# Substitutions in a minibinder against a Roseicyclus SCP domain-containing protein

The surface that this minibinder covered on its target, an SCP domain-containing protein from Roseicyclus, consisted mainly of one helix and the loop after it. Small polar side chains lay at one end, a phenylalanine farther along the helix, and an isoleucine, an arginine and a proline in the loop.

Target sequence: MTPRILALVLMSILAACAPRAGTERISAGGTVDLASAGTQLSFQRAGGGIIRPLLHSPELQAAAEVQAADLGDANRRGQIGASGTALADRLQRAGYSACASVENVANGTSDIRSTIGQWMTNPQQRANILNPEVTQFGFAGSGETWVLVLARPC

Starting binder, 87 residues: SRKRRRLLEIYKRKLEEAKDRLNALSARLGRNDQSEKNRLLYKLMEKMYAAMEEYAARPDDNDEEDEAEFEDAVEELIEEMEAEYAA

The predicted pose of the binder on its target:
């Protein structure tokens, strides 16, 4: 192996790992500011008496991203009643063995704060966020469609 | 347990206080960096959670002392968060 190949790989890895905009988060579409989402969700839960902070899960993130893409695409096509895929199937495909899982979907919101705020005004969506059996999250957006997956691994 | 309920009440009060103190510090320093504040609050919550679990696991024969020590430990954690933010 030549030293030039190793140098190119190392530089690519370093560039891929560094945030381009420092501490700024992307709040549009397909990428969510995970520190902001984790903090805001965990803060709402603490107000409801659940003080264990939610951890971000790459597997739950993948499950949320598939659903957000599917529902966002259907919404852009004007397809009313689209439901995407079942959460259990998406978790299995992501390699997540869930002993508890719930999901929230929002349409027509433009940022994390307004999306979580909207869910907290709805009894069913609030109950999902305040579910004491979940410990991890994934949170994705596509256009104005947002998907929150909450779960506890077995 | 009664001790865990009282520790939870302290936790919730101190967390709201921490948010208010961080916002006040942010305003005093003329900063507008909500992403950094969120990062530090999450970090604080992890430390406060670990502290609460430690004190909740202690024998129940010194509840009042454990609650006071927990509150003092959390106050120190909030001060550390404020120092990190101001640095």
């Amino acid at each position: 192996m030549t030293p030039r190949i190793l140098a190119l790989v190392l530089m690519s890895i370093l560039a891929a790992c560094a945030p381009r905009a420092g501490t700024e988060r992307i709040s549009a579409g397909g990428t969510v500011d995970l520190a902001s989402a984790g903090t805001q969700l965990s803060f709402q839960r603490a107000g409801g008496g659940i003080i264990r902070p939610l951890l971000h899960s790459p597997e739950l993130q993948a499950a949320a991203e598939v659903q957000a893409a599917d529902l966002g695409d259907a919404n852009r096509r004007g397809q009313i009643g689209a439901s995407g895929t079942a959460l259990a199937d998406r978790l299995q495909r992501a390699g997540y063995s869930a002993c508890a899982s719930v999901e929230n979907v929002a349409n027509g919101t433009s940022d994390i704060r307004s999306t979580i705020g909207q869910w907290m005004t709805n009894p069913q969506q609030r109950a999902n966020i305040l579910n004491p059996e979940v410990t991890q999250f994934g949170f994705a957006g596509s256009g104005e469609t947002w998907v929150l997956v909450l779960a506890r691994p077995c | 347990s009664r001790k865990r309920r009282r520790l939870l009440e302290i936790y919730k009060r101190k967390l709201e206080e921490a948010k208010d103190r961080l916002n006040a510090l942010s305003a005093r320093l003329g900063r507008n960096d909500q992403s950094e504040k969120n990062r530090l609050l999450y970090k604080l919550m992890e430390k406060m959670y670990a502290a609460m679990e430690e004190y909740a696991a202690r024998p129940d024969d010194n509840d009042e002392e454990d609650e006071a020590e927990f509150e003092d430990a959390v106050e120190e954690l909030i001060e550390e968060m404020e120092a990190e933010y101001a640095a």

Binder helix 1 lay against target Phe43, Gly49 and Ile51, while binder helix 2 ran from target Asp33 and Ser36 to the loop around Pro53. All structures and binding changes were computed, not measured in a laboratory. Each mutant was made from, and compared with, the parent sequence, meaning the best design up to that point.

## Y49D

Tyr49, on binder helix 2, rested against target Ile51, Arg52 and Pro53. Replacing it with aspartate was predicted to be very harmful. The mutant could not be placed reliably on the target, probably because a short, charged side chain could not cover the loop as the ring had.

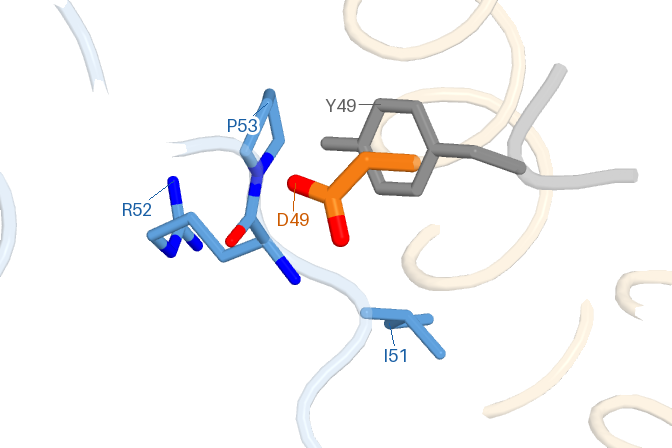
Y49D beside target Ile51, Arg52 and Pro53, with the old side chain gray, the new one orange and target residues blue. These views use one predicted model apiece and draw its polar contacts as dashes; only those that persist from model to model count as bonds in the text.

## L15F and E46D

Leu15, on binder helix 1, touched target Phe43, while Glu46, on helix 2, only grazed target Pro53 and Leu55. The double mutant scored far below the parent sequence. No dependable binding arrangement emerged. Crowding by the larger phenylalanine was one possible cause, but neither substitution was tested alone.

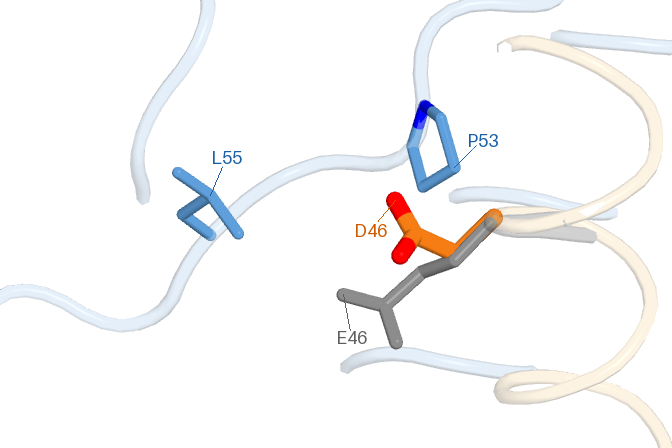
E46D near target Pro53 and Leu55, with the mutant overlaid on the earlier design's pose.

## E16Y

Glu16, on binder helix 1, had no consistent contact with the target. With tyrosine there, computed binding went up, and E16Y was carried forward. Tyr16 lay against target Phe43 and hydrogen-bonded to its backbone. This may have helped at this stage, although the contacts alone did not show that a ring was required.

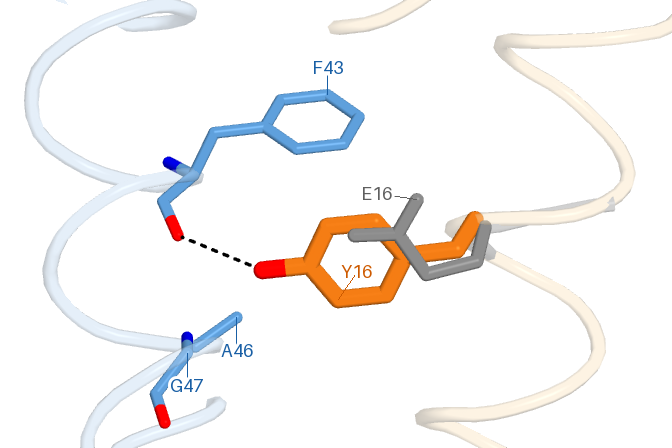
E16Y near target Phe43, Ala46 and Gly47, with the old binder overlaid on the new pose.

## E65K and D72S

Glu65 and Asp72 sat on binder helix 3, and neither engaged the target steadily. The mutant ranked about level with the parent sequence and was set aside. The new residues also stayed off the interface, and binder Tyr42 lost its contact with target Pro53 at no apparent cost.

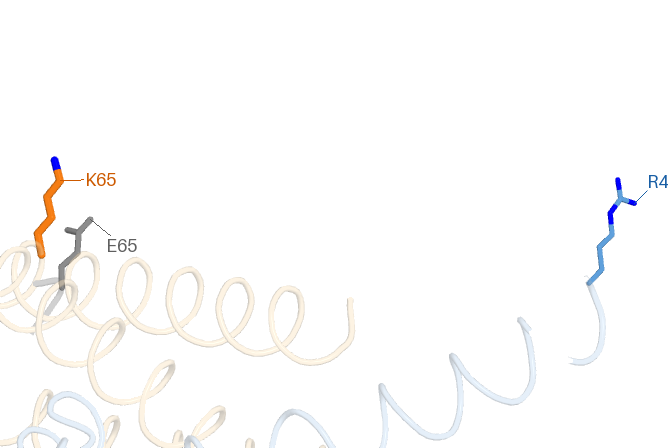
E65K, shown with target Arg4.

## L8I and N38D

Leu8, on binder helix 1, touched target Ile51 in the parent sequence. Asn38, on helix 2, sat against target Ser36 and Thr39, hydrogen-bonding to the serine and, through its backbone, to the threonine. The pair of substitutions was predicted to strengthen binding greatly, and both were kept.

Ile8 and Asp38 preserved those contacts, while binder Tyr16 lost its hydrogen bond, so the immediate contacts did not explain the gain. In later models Asp38 formed a salt bridge with target Arg113. Charge pairing was therefore a plausible contributor, though its effect could not be separated from that of L8I.

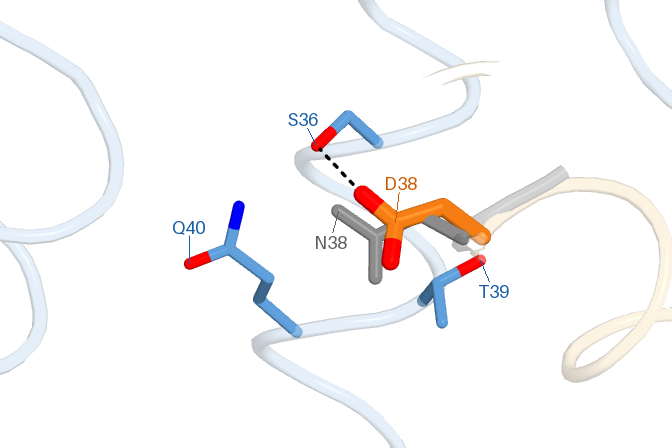
N38D beside target Ser36, Thr39 and Gln40.

## E46R and E76A

Binder Glu46 just brushed target Pro53, and Glu76, on helix 3, had no regular partner on the target. The substitutions were predicted to be harmless but were not retained. Arg46 reached target Pro53 and Leu55 while binder Tyr42 let go of Pro53, perhaps trading one contact for another.

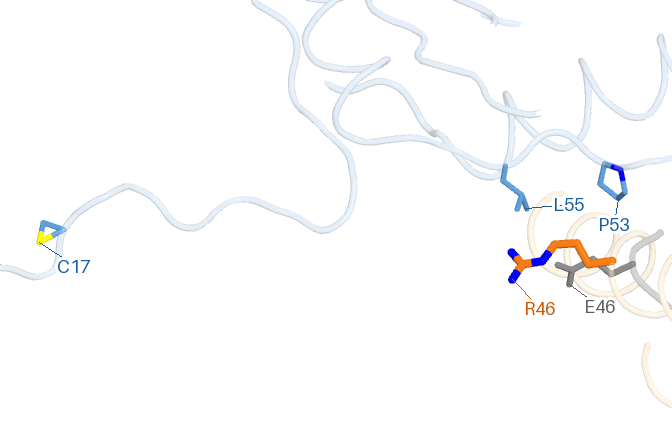
E46R with target Cys17, Pro53 and Leu55.

## E65L

Binder Glu65, outside the interface on helix 3, became leucine. Computed binding hardly moved, and the parent sequence stayed. The binder shifted on the target, but Leu65 found no lasting contact.

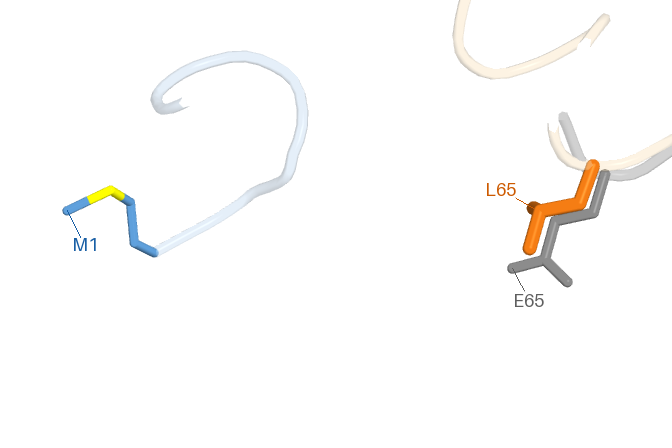
E65L, shown with target Met1.

## E54G

Glu54 lay on binder helix 2 without steadily touching the target. The glycine mutant scored about the same and was not kept. Gly54 made no stable contact either, and glycine's tendency to loosen helices brought no visible penalty.

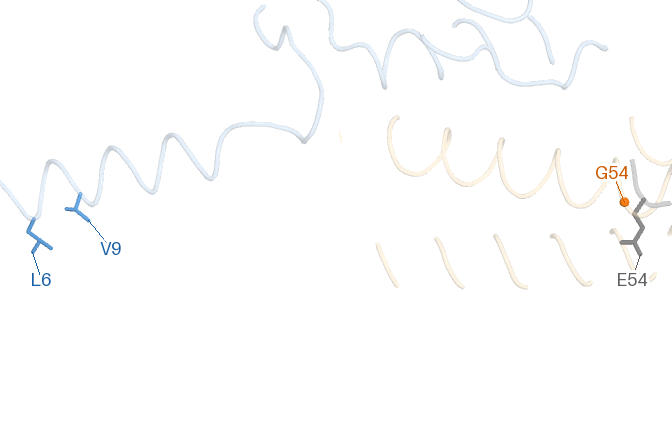
E54G, shown with target Leu6 and Val9.

## Y42I

Tyr42, on binder helix 2, covered target Gly38, Thr39 and Pro53 and hydrogen-bonded to the backbone of Leu54. Isoleucine was predicted to be harmless here, though tyrosine remained in the parent sequence.

Ile42 touched only target Thr39, and the binder settled differently. Its Tyr16 regained the hydrogen bond to target Phe43, while its Met45 lost contact with target Thr39. This rearrangement may have compensated for the missing ring, a reminder that a well-connected residue can still be replaceable.

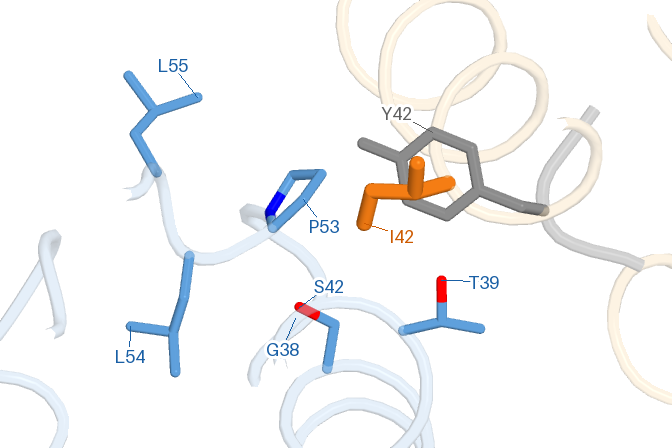
Y42I among target Gly38, Thr39, Ser42, Pro53, Leu54 and Leu55.

## M52Y

Met52, on binder helix 2, leaned on target Ile51. The tyrosine mutant ranked higher and became the parent sequence. Tyr52 had the same partner, so the gain may have come from fit, with a broad, rigid ring covering the isoleucine better than a flexible methionine.

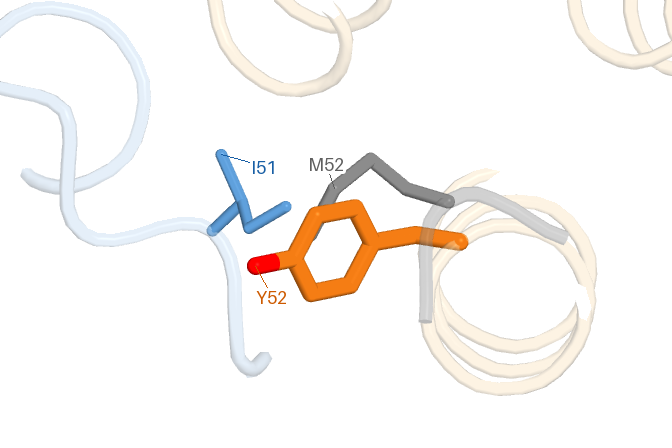
M52Y beside target Ile51.

## K19F and Y49R

Lys19, on binder helix 1, contacted target Phe43, and binder Tyr49 spanned target Ile51, Arg52 and Pro53. Changing both left computed binding about where it was, and neither substitution was adopted.

Phe19 stayed on Phe43. Arg49 held Ile51 and Arg52 but not Pro53, and brought a positive charge close to that of Arg52. Binder Ile8 also lost a contact with target Gly49, and binder Tyr11 lost its hydrogen bond to the Ile51 backbone. Arginine's long chain probably supplied packing that aspartate could not, although Phe19 might have masked a cost.

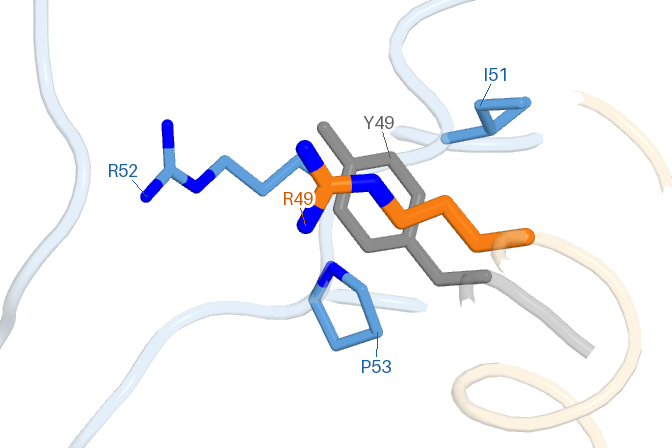
Y49R beside target Ile51, Arg52 and Pro53.

## Y16D

Binder Tyr16, which lay against target Phe43, was changed to aspartate. The mutant ranked alongside the parent sequence, which was retained. Asp16 scarcely reached Phe43, suggesting that the ring's contact was dispensable in this background despite the earlier gain from E16Y.

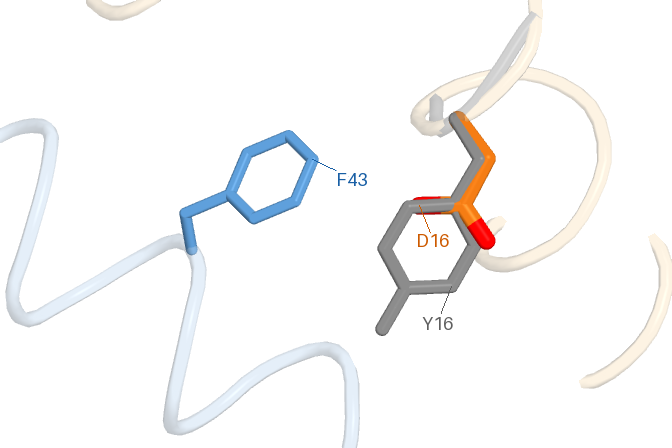
Y16D near target Phe43, with the old binder overlaid on the new pose.

## L15Y and D38S

Binder Leu15 touched target Phe43, while binder Asp38 hydrogen-bonded to target Ser36 and Thr39 and paired with Arg113. Computed binding went down sharply with these substitutions, and both were dropped.

Tyr15 still met Phe43, but Ser38 merely rested against target Ala35 and Ser36, without the hydrogen bonds or salt bridge. Binder Ile8 also lost touch with target Gly49. The missing polar network was a likely cause, though added bulk at position 15 could have contributed.

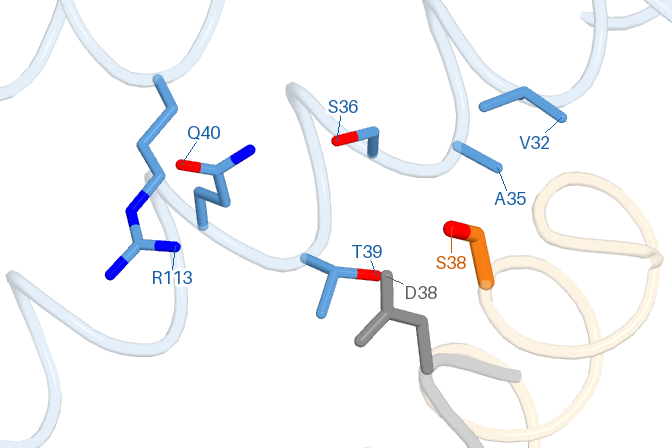
D38S among target Val32, Ala35, Ser36, Thr39, Gln40 and Arg113.

## Y16V

Valine took the place of binder Tyr16, next to target Phe43. It was predicted to be harmless and was not carried forward. The small nonpolar side chain made only glancing contact with Phe43, again implying little need for close packing here.

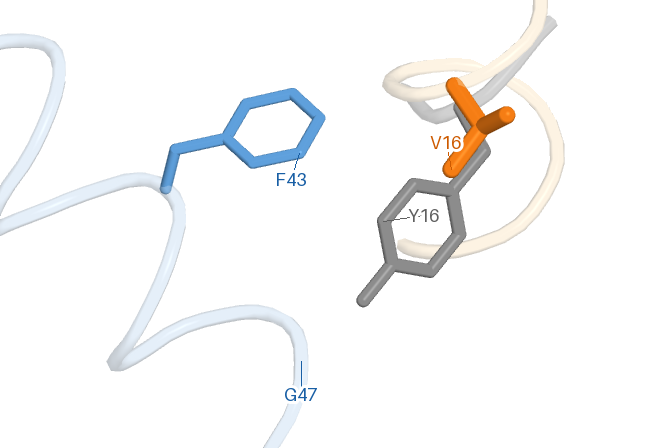
Y16V near target Phe43 and Gly47.

## Y16Q

The same binder tyrosine on target Phe43 was exchanged for glutamine. This mutant scored level with the parent sequence, so tyrosine stayed. Gln16 hardly touched Phe43. Acidic, nonpolar and neutral polar residues had all been tolerated, perhaps because the substitutions kept since E16Y had made this contact redundant.

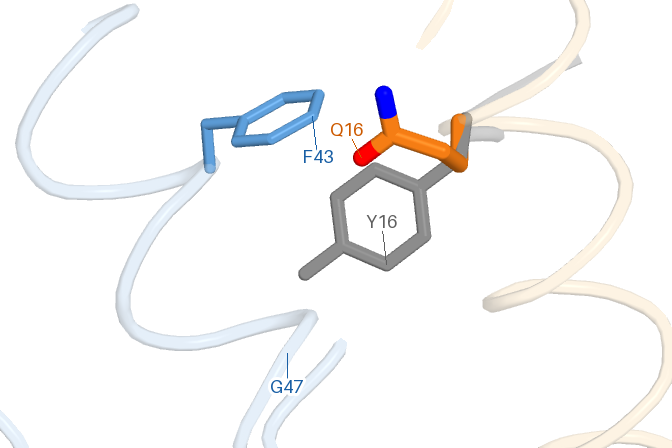
Y16Q near target Phe43 and Gly47.

## L15F and S35R

Binder Leu15 sat against target Phe43, and Ser35, on helix 2, hydrogen-bonded to target Asp33. Together the substitutions were predicted to weaken binding, and they were discarded.

Phe15 kept the Phe43 contact, and Arg35 lay against Asp33 and formed a salt bridge with it, so the contacts did not account for the decline. Every mutant with an aromatic residue at position 15 ranked lower, hinting at limited room, but each carried a second substitution.

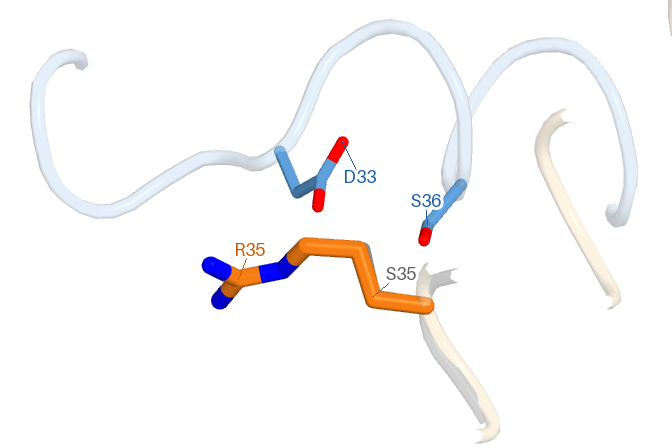
S35R beside target Asp33 and Ser36.

## The resulting design and the target's preferences

The best design combined L8I, E16Y, N38D and M52Y. It ranked far higher than the start, and its interface was predicted with confidence.

Final sequence: SRKRRRLIEIYKRKLYEAKDRLNALSARLGRNDQSEKDRLLYKLMEKMYAAYEEYAARPDDNDEEDEAEFEDAVEELIEEMEAEYAA

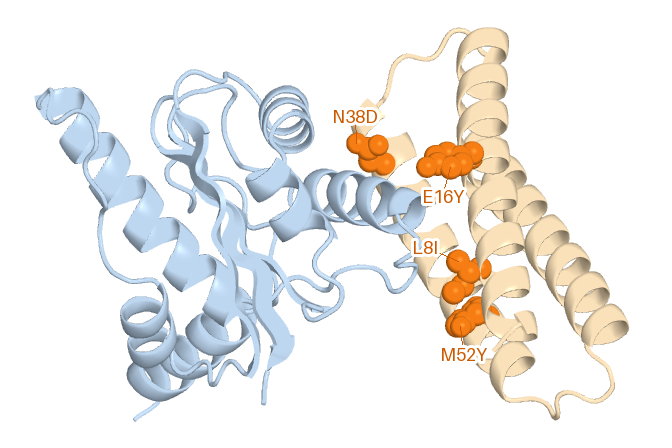
The whole final complex, with the target pale blue, the binder pale orange and side chains that differ from the start as orange spheres.

At the target loop, the predictions favored large side chains with ample nonpolar surface. Binder Ile8, Tyr11, Tyr49 and Tyr52 gathered around target Ile51, and tyrosine was preferred to methionine at position 52. At the polar end, they favored designs with binder Asp38, which bonded to target Ser36, Thr39 and Arg113, although its gain came jointly with Ile8. Nearby, the small binder Ser35 hydrogen-bonded to target Asp33.

Between these regions, binder Leu15, Tyr16, Lys19 and Met45 surrounded target Phe43. Binder positions 16 and 42 accepted smaller residues, and substitutions away from the interface made little difference. Binder Tyr11 and Met45 were never varied, so their roles were inferred from contacts alone.

The predictions argued most clearly against aspartate at binder position 49. Less certainly, because the evidence came from paired substitutions, they disfavored serine at position 38 and an aromatic ring in place of Leu15.